Side-chain changes in a minibinder against a GyrI-like protein

The surface covered by the binder ran from a largely nonpolar helical face, edged with acidic side chains, across neighbouring strands to loops containing proline and methionine. It belonged to a GyrI-like domain-containing protein from Euryarchaeota, and the binder was a 67-residue miniprotein with two helices. All structures were computed, and the binding outcomes were judged from their modelled interfaces rather than measured.

Target sequence: MEIKLKKTEEKQVAYIFYTGPVEDMGDLIGEIVDWMMAQNVEMTGPPYSAYYTSPAEVAPQDMQYEMGVPFAGQASEAGKVKIKTMPVQKVISAIHKGPYSEVGPVYEVLMNKVIEDGYQMIGAPIEIYFNSPMEVPESDLLTEIQFPVVKI

Starting binder sequence: KKMTKKQLIRLIMDLFFPAERAFAMALEQVEEKTKGEDREEKIEKVVEKFMEQMERFEERLEEIEEQ

Each mutant was compared with the parent sequence, meaning the best design found up to that point.

The first mutant had glycine in place of Arg21 and methionine in place of Gln29, both in the binder's first helix. Predicted binding was greatly reduced. Arg21 had lain against the target's Tyr100, Val103 and Tyr129 and formed a salt bridge with Glu127, whereas glycine only grazed Tyr100. Met29 stayed against the target's Pro55 and Pro60 and reached Met63, but could not make the glutamine's hydrogen bonds to the backbone of Pro55 and Val58. Either loss was a plausible cause, as was glycine's tendency to loosen a helix.

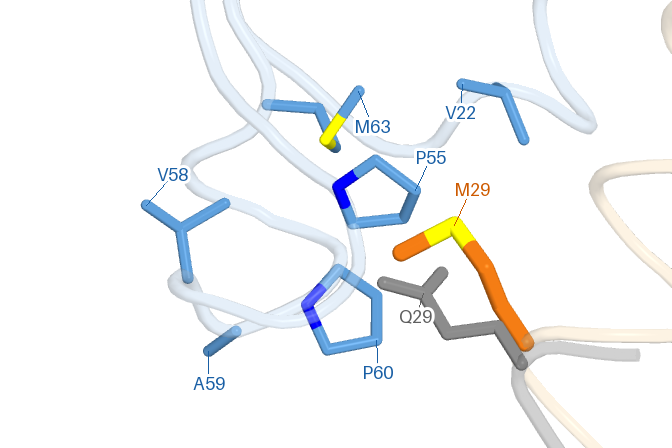
Methionine in place of Gln29 near the target's Pro55, Val58, Pro60 and Met63, with the old side chain in gray, the new one in orange and target residues in blue. Here and below, any dashes link polar atoms that lie close in one sampled model; only those that persist from model to model count as bonds in the text.

Arginine in place of Lys33, further along the same helix, left predicted binding unchanged. The lysine had donated a hydrogen bond to the backbone of the target's Val58, and arginine kept it while also bonding to the backbone of Pro55 and Ala56. Either long, basic side chain apparently served this exposed loop, and the extra bonds brought no evident benefit.

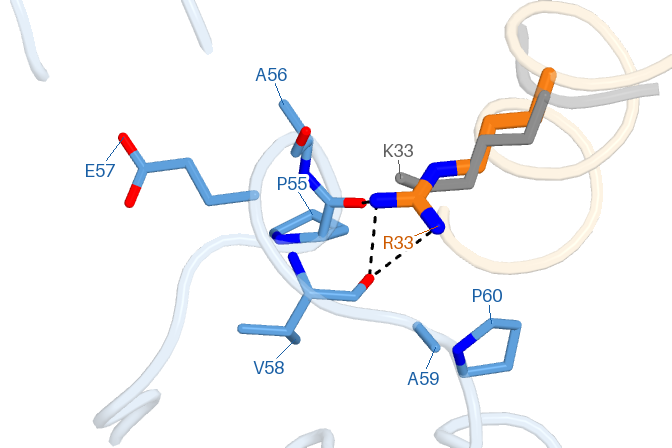
Arginine in place of Lys33 beside the target's Pro55, Ala56 and Val58.

With proline in place of Phe57, in the second helix, predicted affinity was far lower. The phenylalanine ring had rested on Ile29, Gly30 and Val33 of the target's helical face. The mutant could not be positioned on the target with confidence, so its contacts were unknown. Proline lacks the backbone amide hydrogen that a helix needs, and it may have distorted the binder as well as removing a large nonpolar group.

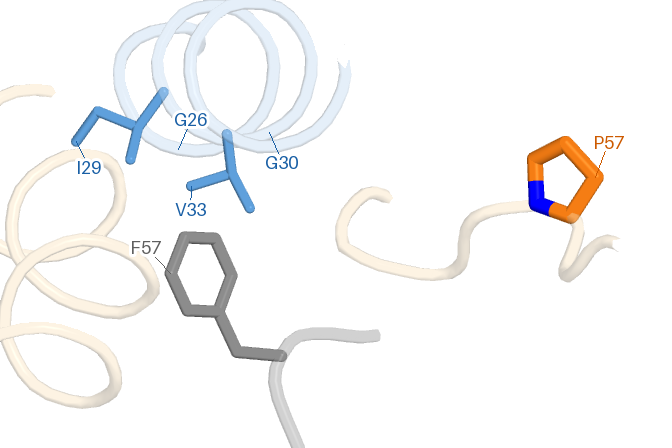
Proline in place of Phe57, overlaid on the parent's pose, with the target's Ile29, Gly30 and Val33.

Lysine in place of Leu8, early in the first helix, improved predicted binding. Like the leucine, it lay against the target's Met37, which a lysine can do with its hydrocarbon stem while leaving its charge in water. The binder's Leu11 and Ile12 now also touched Met37, and Leu15 reached the target's Ile32, suggesting that this end of the helix had settled more snugly. This mutant became the parent sequence.

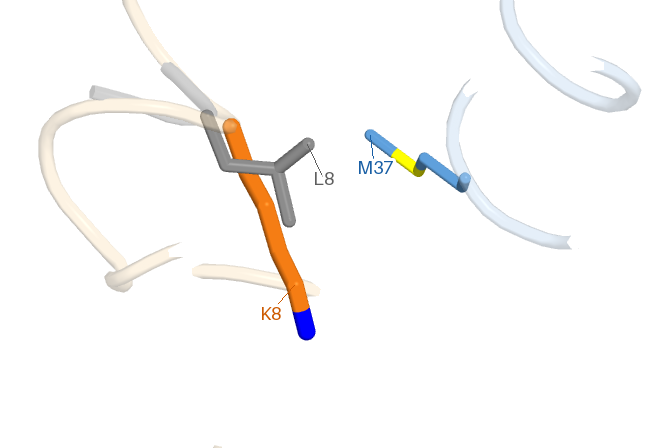
Lysine in place of Leu8 next to the target's Met37.

Arginine in place of Asp14 made no appreciable difference to predicted binding. Both side chains, in the first helix, leaned on the target's Met43. The aspartate had also been close to the like charge of the target's Glu135, but arginine formed no salt bridge there. Meanwhile the binder's Leu15 shifted from Ile32 to Met43, and its Gln53 lost a hydrogen bond to the target's Asp27, which may have offset any relief from repulsion.

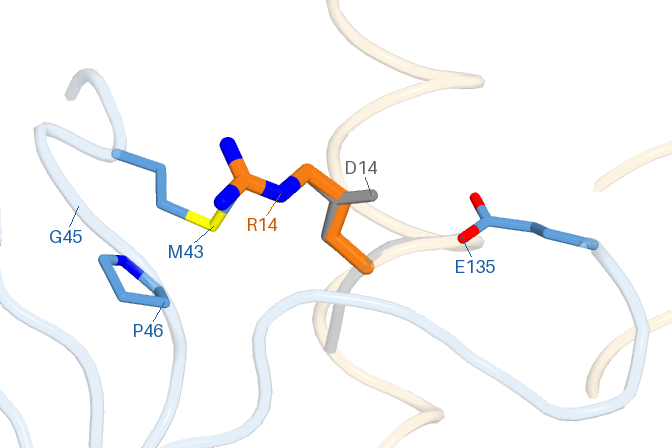
Arginine in place of Asp14 near the target's Met43 and Glu135.

The next mutant combined aspartate in place of Glu20 with isoleucine in place of Met54, one in each helix, and its predicted binding was essentially unchanged. Glu20 had hydrogen-bonded to the target's Ser132 and touched Pro133 and Met134; the shorter aspartate reached only Pro133. Ile54 gave up the methionine's contact with Met134. The binder's Phe57 also drew away from the target's Ile29 and Gly30, and Lys33 lost its bond to Val58. None of these contacts seemed essential.

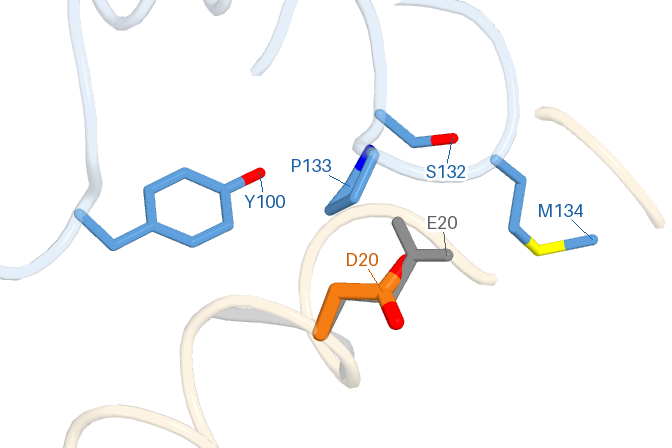
Aspartate in place of Glu20 beside the target's Ser132, Pro133 and Met134.

Leucine in place of Phe17, together with tryptophan in place of Ala22, reduced predicted binding sharply. Both lay in the middle of the first helix. Phe17 had spread across the target's Pro47, the stretch from Tyr129 to Ser132, and Glu135; leucine retained much of this but lost Phe130 and Glu135. Trp22 kept the alanine's contacts with the target's Val22 and Met25 and added Glu23, while the binder's Pro18 came away from Ile29 and Pro47. The bulky indole may have wedged the helix outward, although the smaller side chain at 17 could also have been responsible.

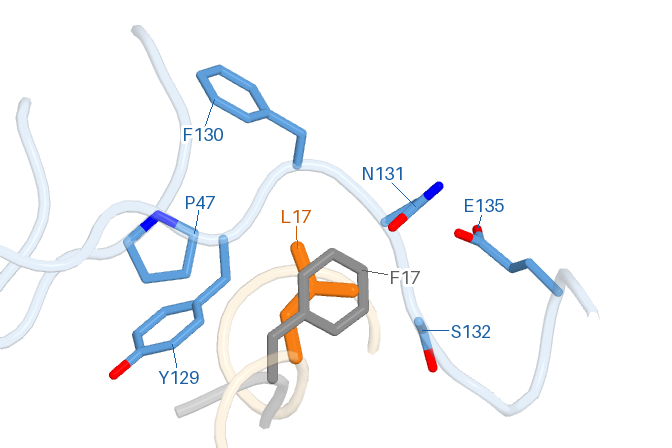
Leucine in place of Phe17 among the target's Pro47, Tyr129, Phe130, Asn131, Ser132 and Glu135.

Predicted affinity stayed level with asparagine in place of Lys1, at the binder's amino terminus. Both residues hydrogen-bonded to the target's Asn40 through their own backbone, which probably explained why the side chain mattered little.

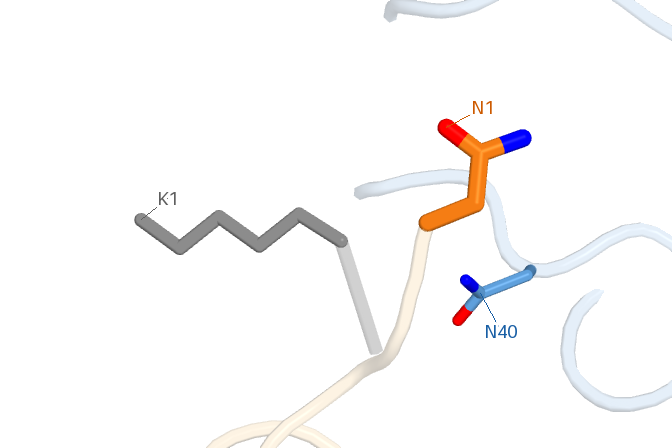
Asparagine in place of Lys1 next to the target's Asn40.

Lysine in place of Met13 likewise left predicted binding unchanged. The methionine, in the first helix, had only brushed the target's Met134, and lysine made no lasting contact. The position appeared peripheral enough to accept a charge.

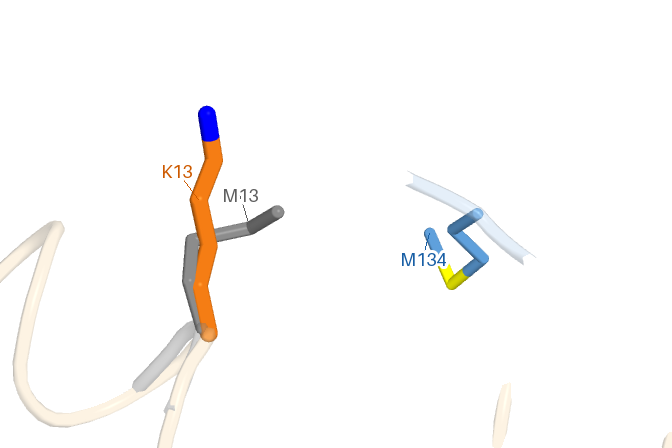
Lysine in place of Met13 near the target's Met134.

A mutant with tyrosine in place of Leu15 and valine in place of Ala26, both in the first helix, had much lower predicted affinity. Leu15 had occupied a nonpolar patch formed by the target's Ile29, Ile32, Val33, Met67 and Val69. Of these, tyrosine kept only Val69, lying instead against Met43 and Pro47 and hydrogen-bonding to the backbone of Gly45. Val26 added the target's Val22 to the existing contact with Glu23. The phenol ring may have been too large or polar for the leucine's site, but valine, which is branched close to the backbone and suits helices less well than alanine, could have contributed.

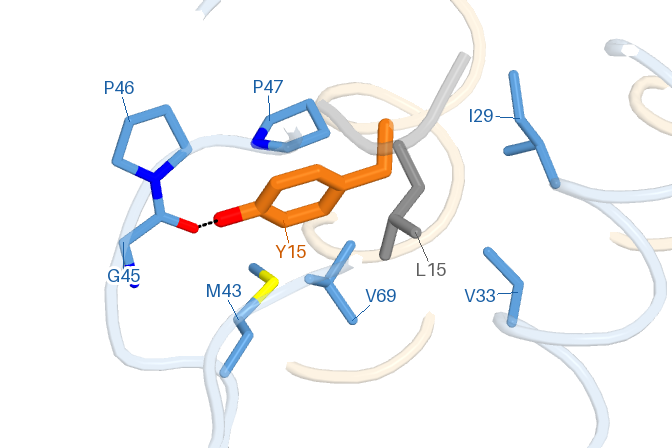
Tyrosine in place of Leu15 with the target's Ile29, Val33, Met43, Gly45, Pro47 and Val69.

Tyrosine in place of Glu20, paired with glycine in place of Ala22, gave higher predicted affinity. Tyr20 gave up the hydrogen bond to the target's Ser132 but kept Pro133 and Met134 and reached Tyr100, all good partners for an aromatic ring. Gly22 only skimmed the target's Val22, Glu23 and Met25, where alanine had pressed on Val22 and Met25. The binder's Phe16 gained contact with Ile29, Leu15 with Pro47 and Met3 with Asn40, although Leu11 and Ile12 left Met37. Better aromatic packing and more room at 22 were both possible explanations, and neither mutation was tested alone. This mutant, which retained Lys8, became the parent sequence.

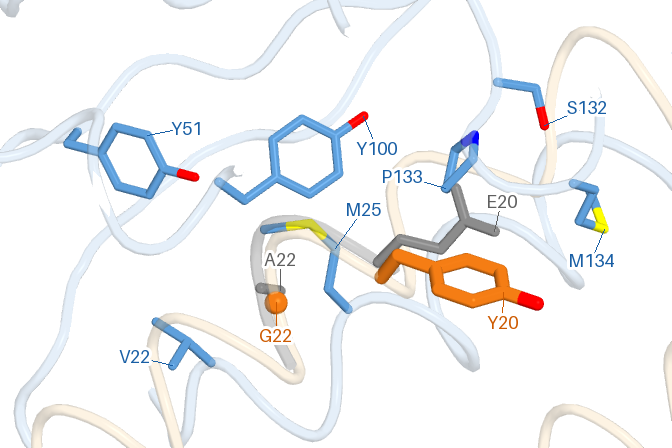
Tyrosine in place of Glu20 and glycine in place of Ala22, with the target's Val22, Met25, Tyr100, Pro133 and Met134.

On this parent, asparagine in place of Lys1 and arginine in place of Asp14 together reduced predicted binding. The backbone bond to the target's Asn40 survived, as did the contact of position 14 with Met43. However, a salt bridge that the parent made between the binder's Arg10 and the target's Glu135 was lost, and Leu15 again moved from Ile32 to Met43.

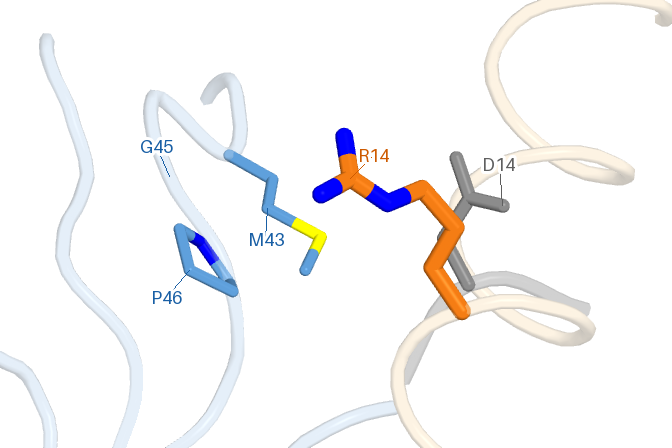
Arginine in place of Asp14 near the target's Met43, Gly45 and Pro46, in the mutant that also carried Asn1.

When arginine in place of Asp14 was accompanied by glutamine in place of Glu28, predicted affinity was also lower. Glu28, in the first helix, had rested on the target's Ser101, which glutamine scarcely reached. Arg14 remained on Met43, and the bridge from Arg10 to Glu135 was again missing, pointing toward the mutation shared with the preceding mutant.

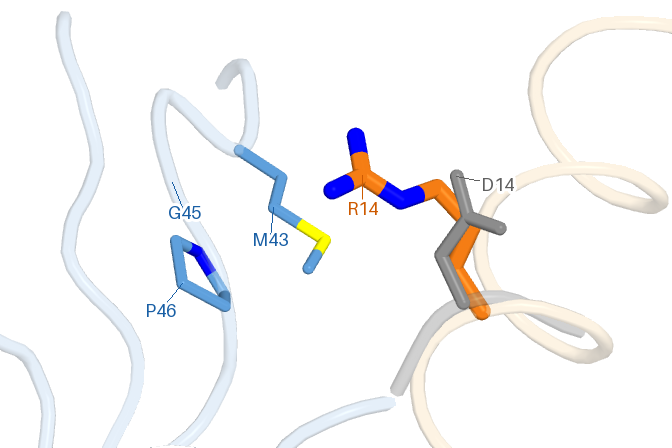
Arginine in place of Asp14 near the target's Met43, Gly45 and Pro46, in the mutant that also carried Gln28.

Arginine in place of Asp14, made alone, reduced predicted binding of this parent, so it could account for both preceding results. It kept the contact with the target's Met43, but Arg10 once more lost Glu135, Leu15 left Ile32, and Phe16 left Ile29. Arg14 lay about one helical turn from Arg10 and may have repelled it or deprived it of a steadying aspartate. The same mutation had been neutral in the earlier parent, where no such bridge was lost, so its cost seemed to depend on the surrounding interface.

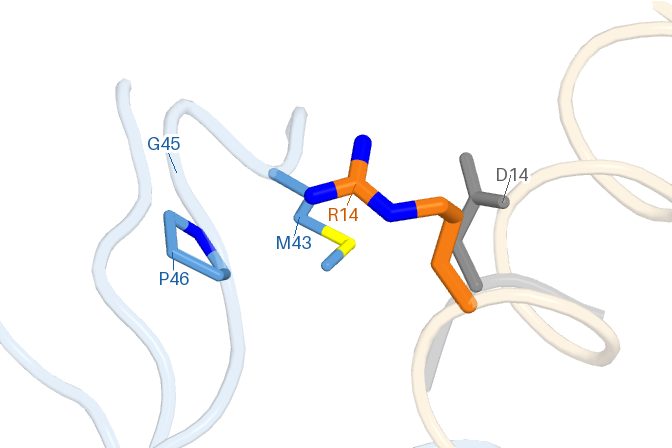
Arginine in place of Asp14 as a single mutation, with the target's Met43, Gly45 and Pro46.

Asparagine in place of Lys1, also made alone on this parent, left predicted binding as it was. The backbone hydrogen bond to the target's Asn40 persisted, again suggesting indifference to the terminal side chain.

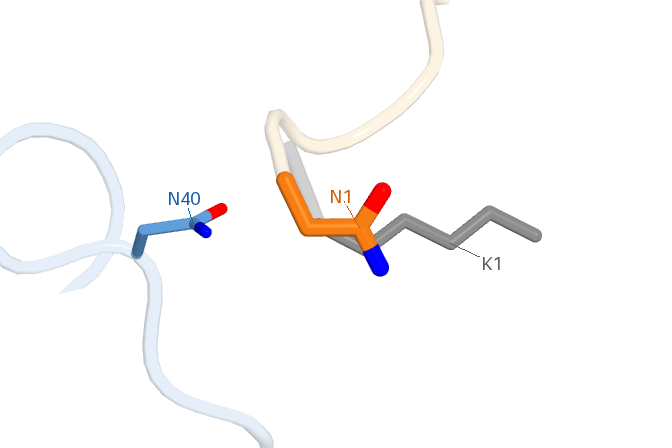
Asparagine in place of Lys1 as a single mutation, beside the target's Asn40.

With alanine in place of Leu15 and valine in place of Pro18, predicted binding was about the same. Alanine surrendered the leucine's contacts with the target's Ile32, Val33, Pro47 and Val69 and touched only Ile29. Valine reproduced the proline's packing against Ile29, Pro47, Met67 and Tyr129. The contacts did not explain why so much lost packing cost so little, though removing a proline from the first helix might have compensated.

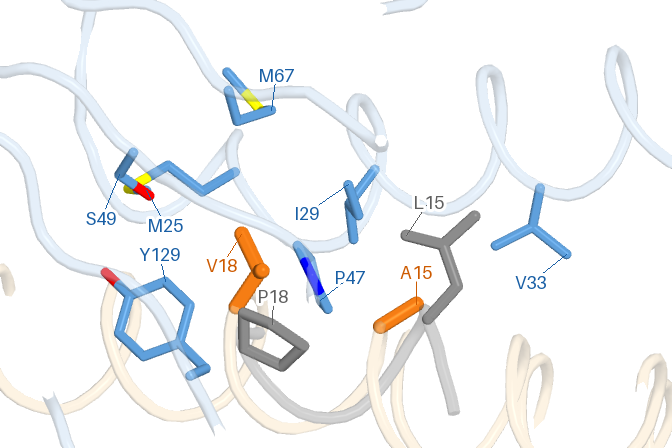
Alanine in place of Leu15 and valine in place of Pro18, with the target's Ile29, Val33, Pro47, Met67 and Tyr129.

The best design overall carried lysine in place of Leu8, tyrosine in place of Glu20 and glycine in place of Ala22. Its predicted affinity was higher than that of the starting binder, and its interface was modelled with confidence.

Final binder sequence: KKMTKKQKIRLIMDLFFPAYRGFAMALEQVEEKTKGEDREEKIEKVVEKFMEQMERFEERLEEIEEQ

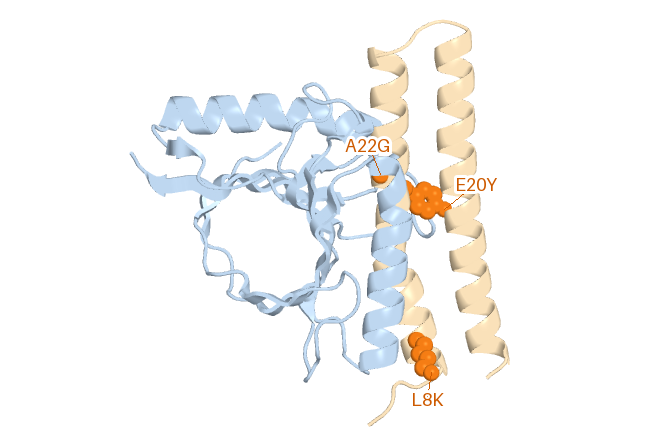
The final complex, with the target in pale blue, the binder in pale orange and the side chains that differ from the start as orange spheres.

Taken together, the predictions favored a first helix that presented nonpolar side chains to the centre of the site: an aliphatic residue at 15, phenylalanine at 17, and proline or valine at 18, over the target's Ile29, Pro47 and Tyr129. They favored lysine at 8 beside Met37, and tyrosine at 20 between Tyr100 and Pro133 combined with glycine at 22. The best model also kept Arg21 paired with the target's Glu127, Arg10 with Glu135, and hydrogen-bond donors at 29 and 33 for the Pro55 loop. Its second helix offered Lys49, Arg56 and Arg60 to the target's Asp24, Asp27 and Asp34, although these were never varied. Positions 1 and 13 tolerated the changes tried.

The predictions argued against proline at 57 and, in the final background, arginine at 14. On the evidence of double mutants only, they also discouraged large aromatic side chains at 15 or 22, valine at 26, leucine at 17, and the loss of the polar side chains at 21 and 29.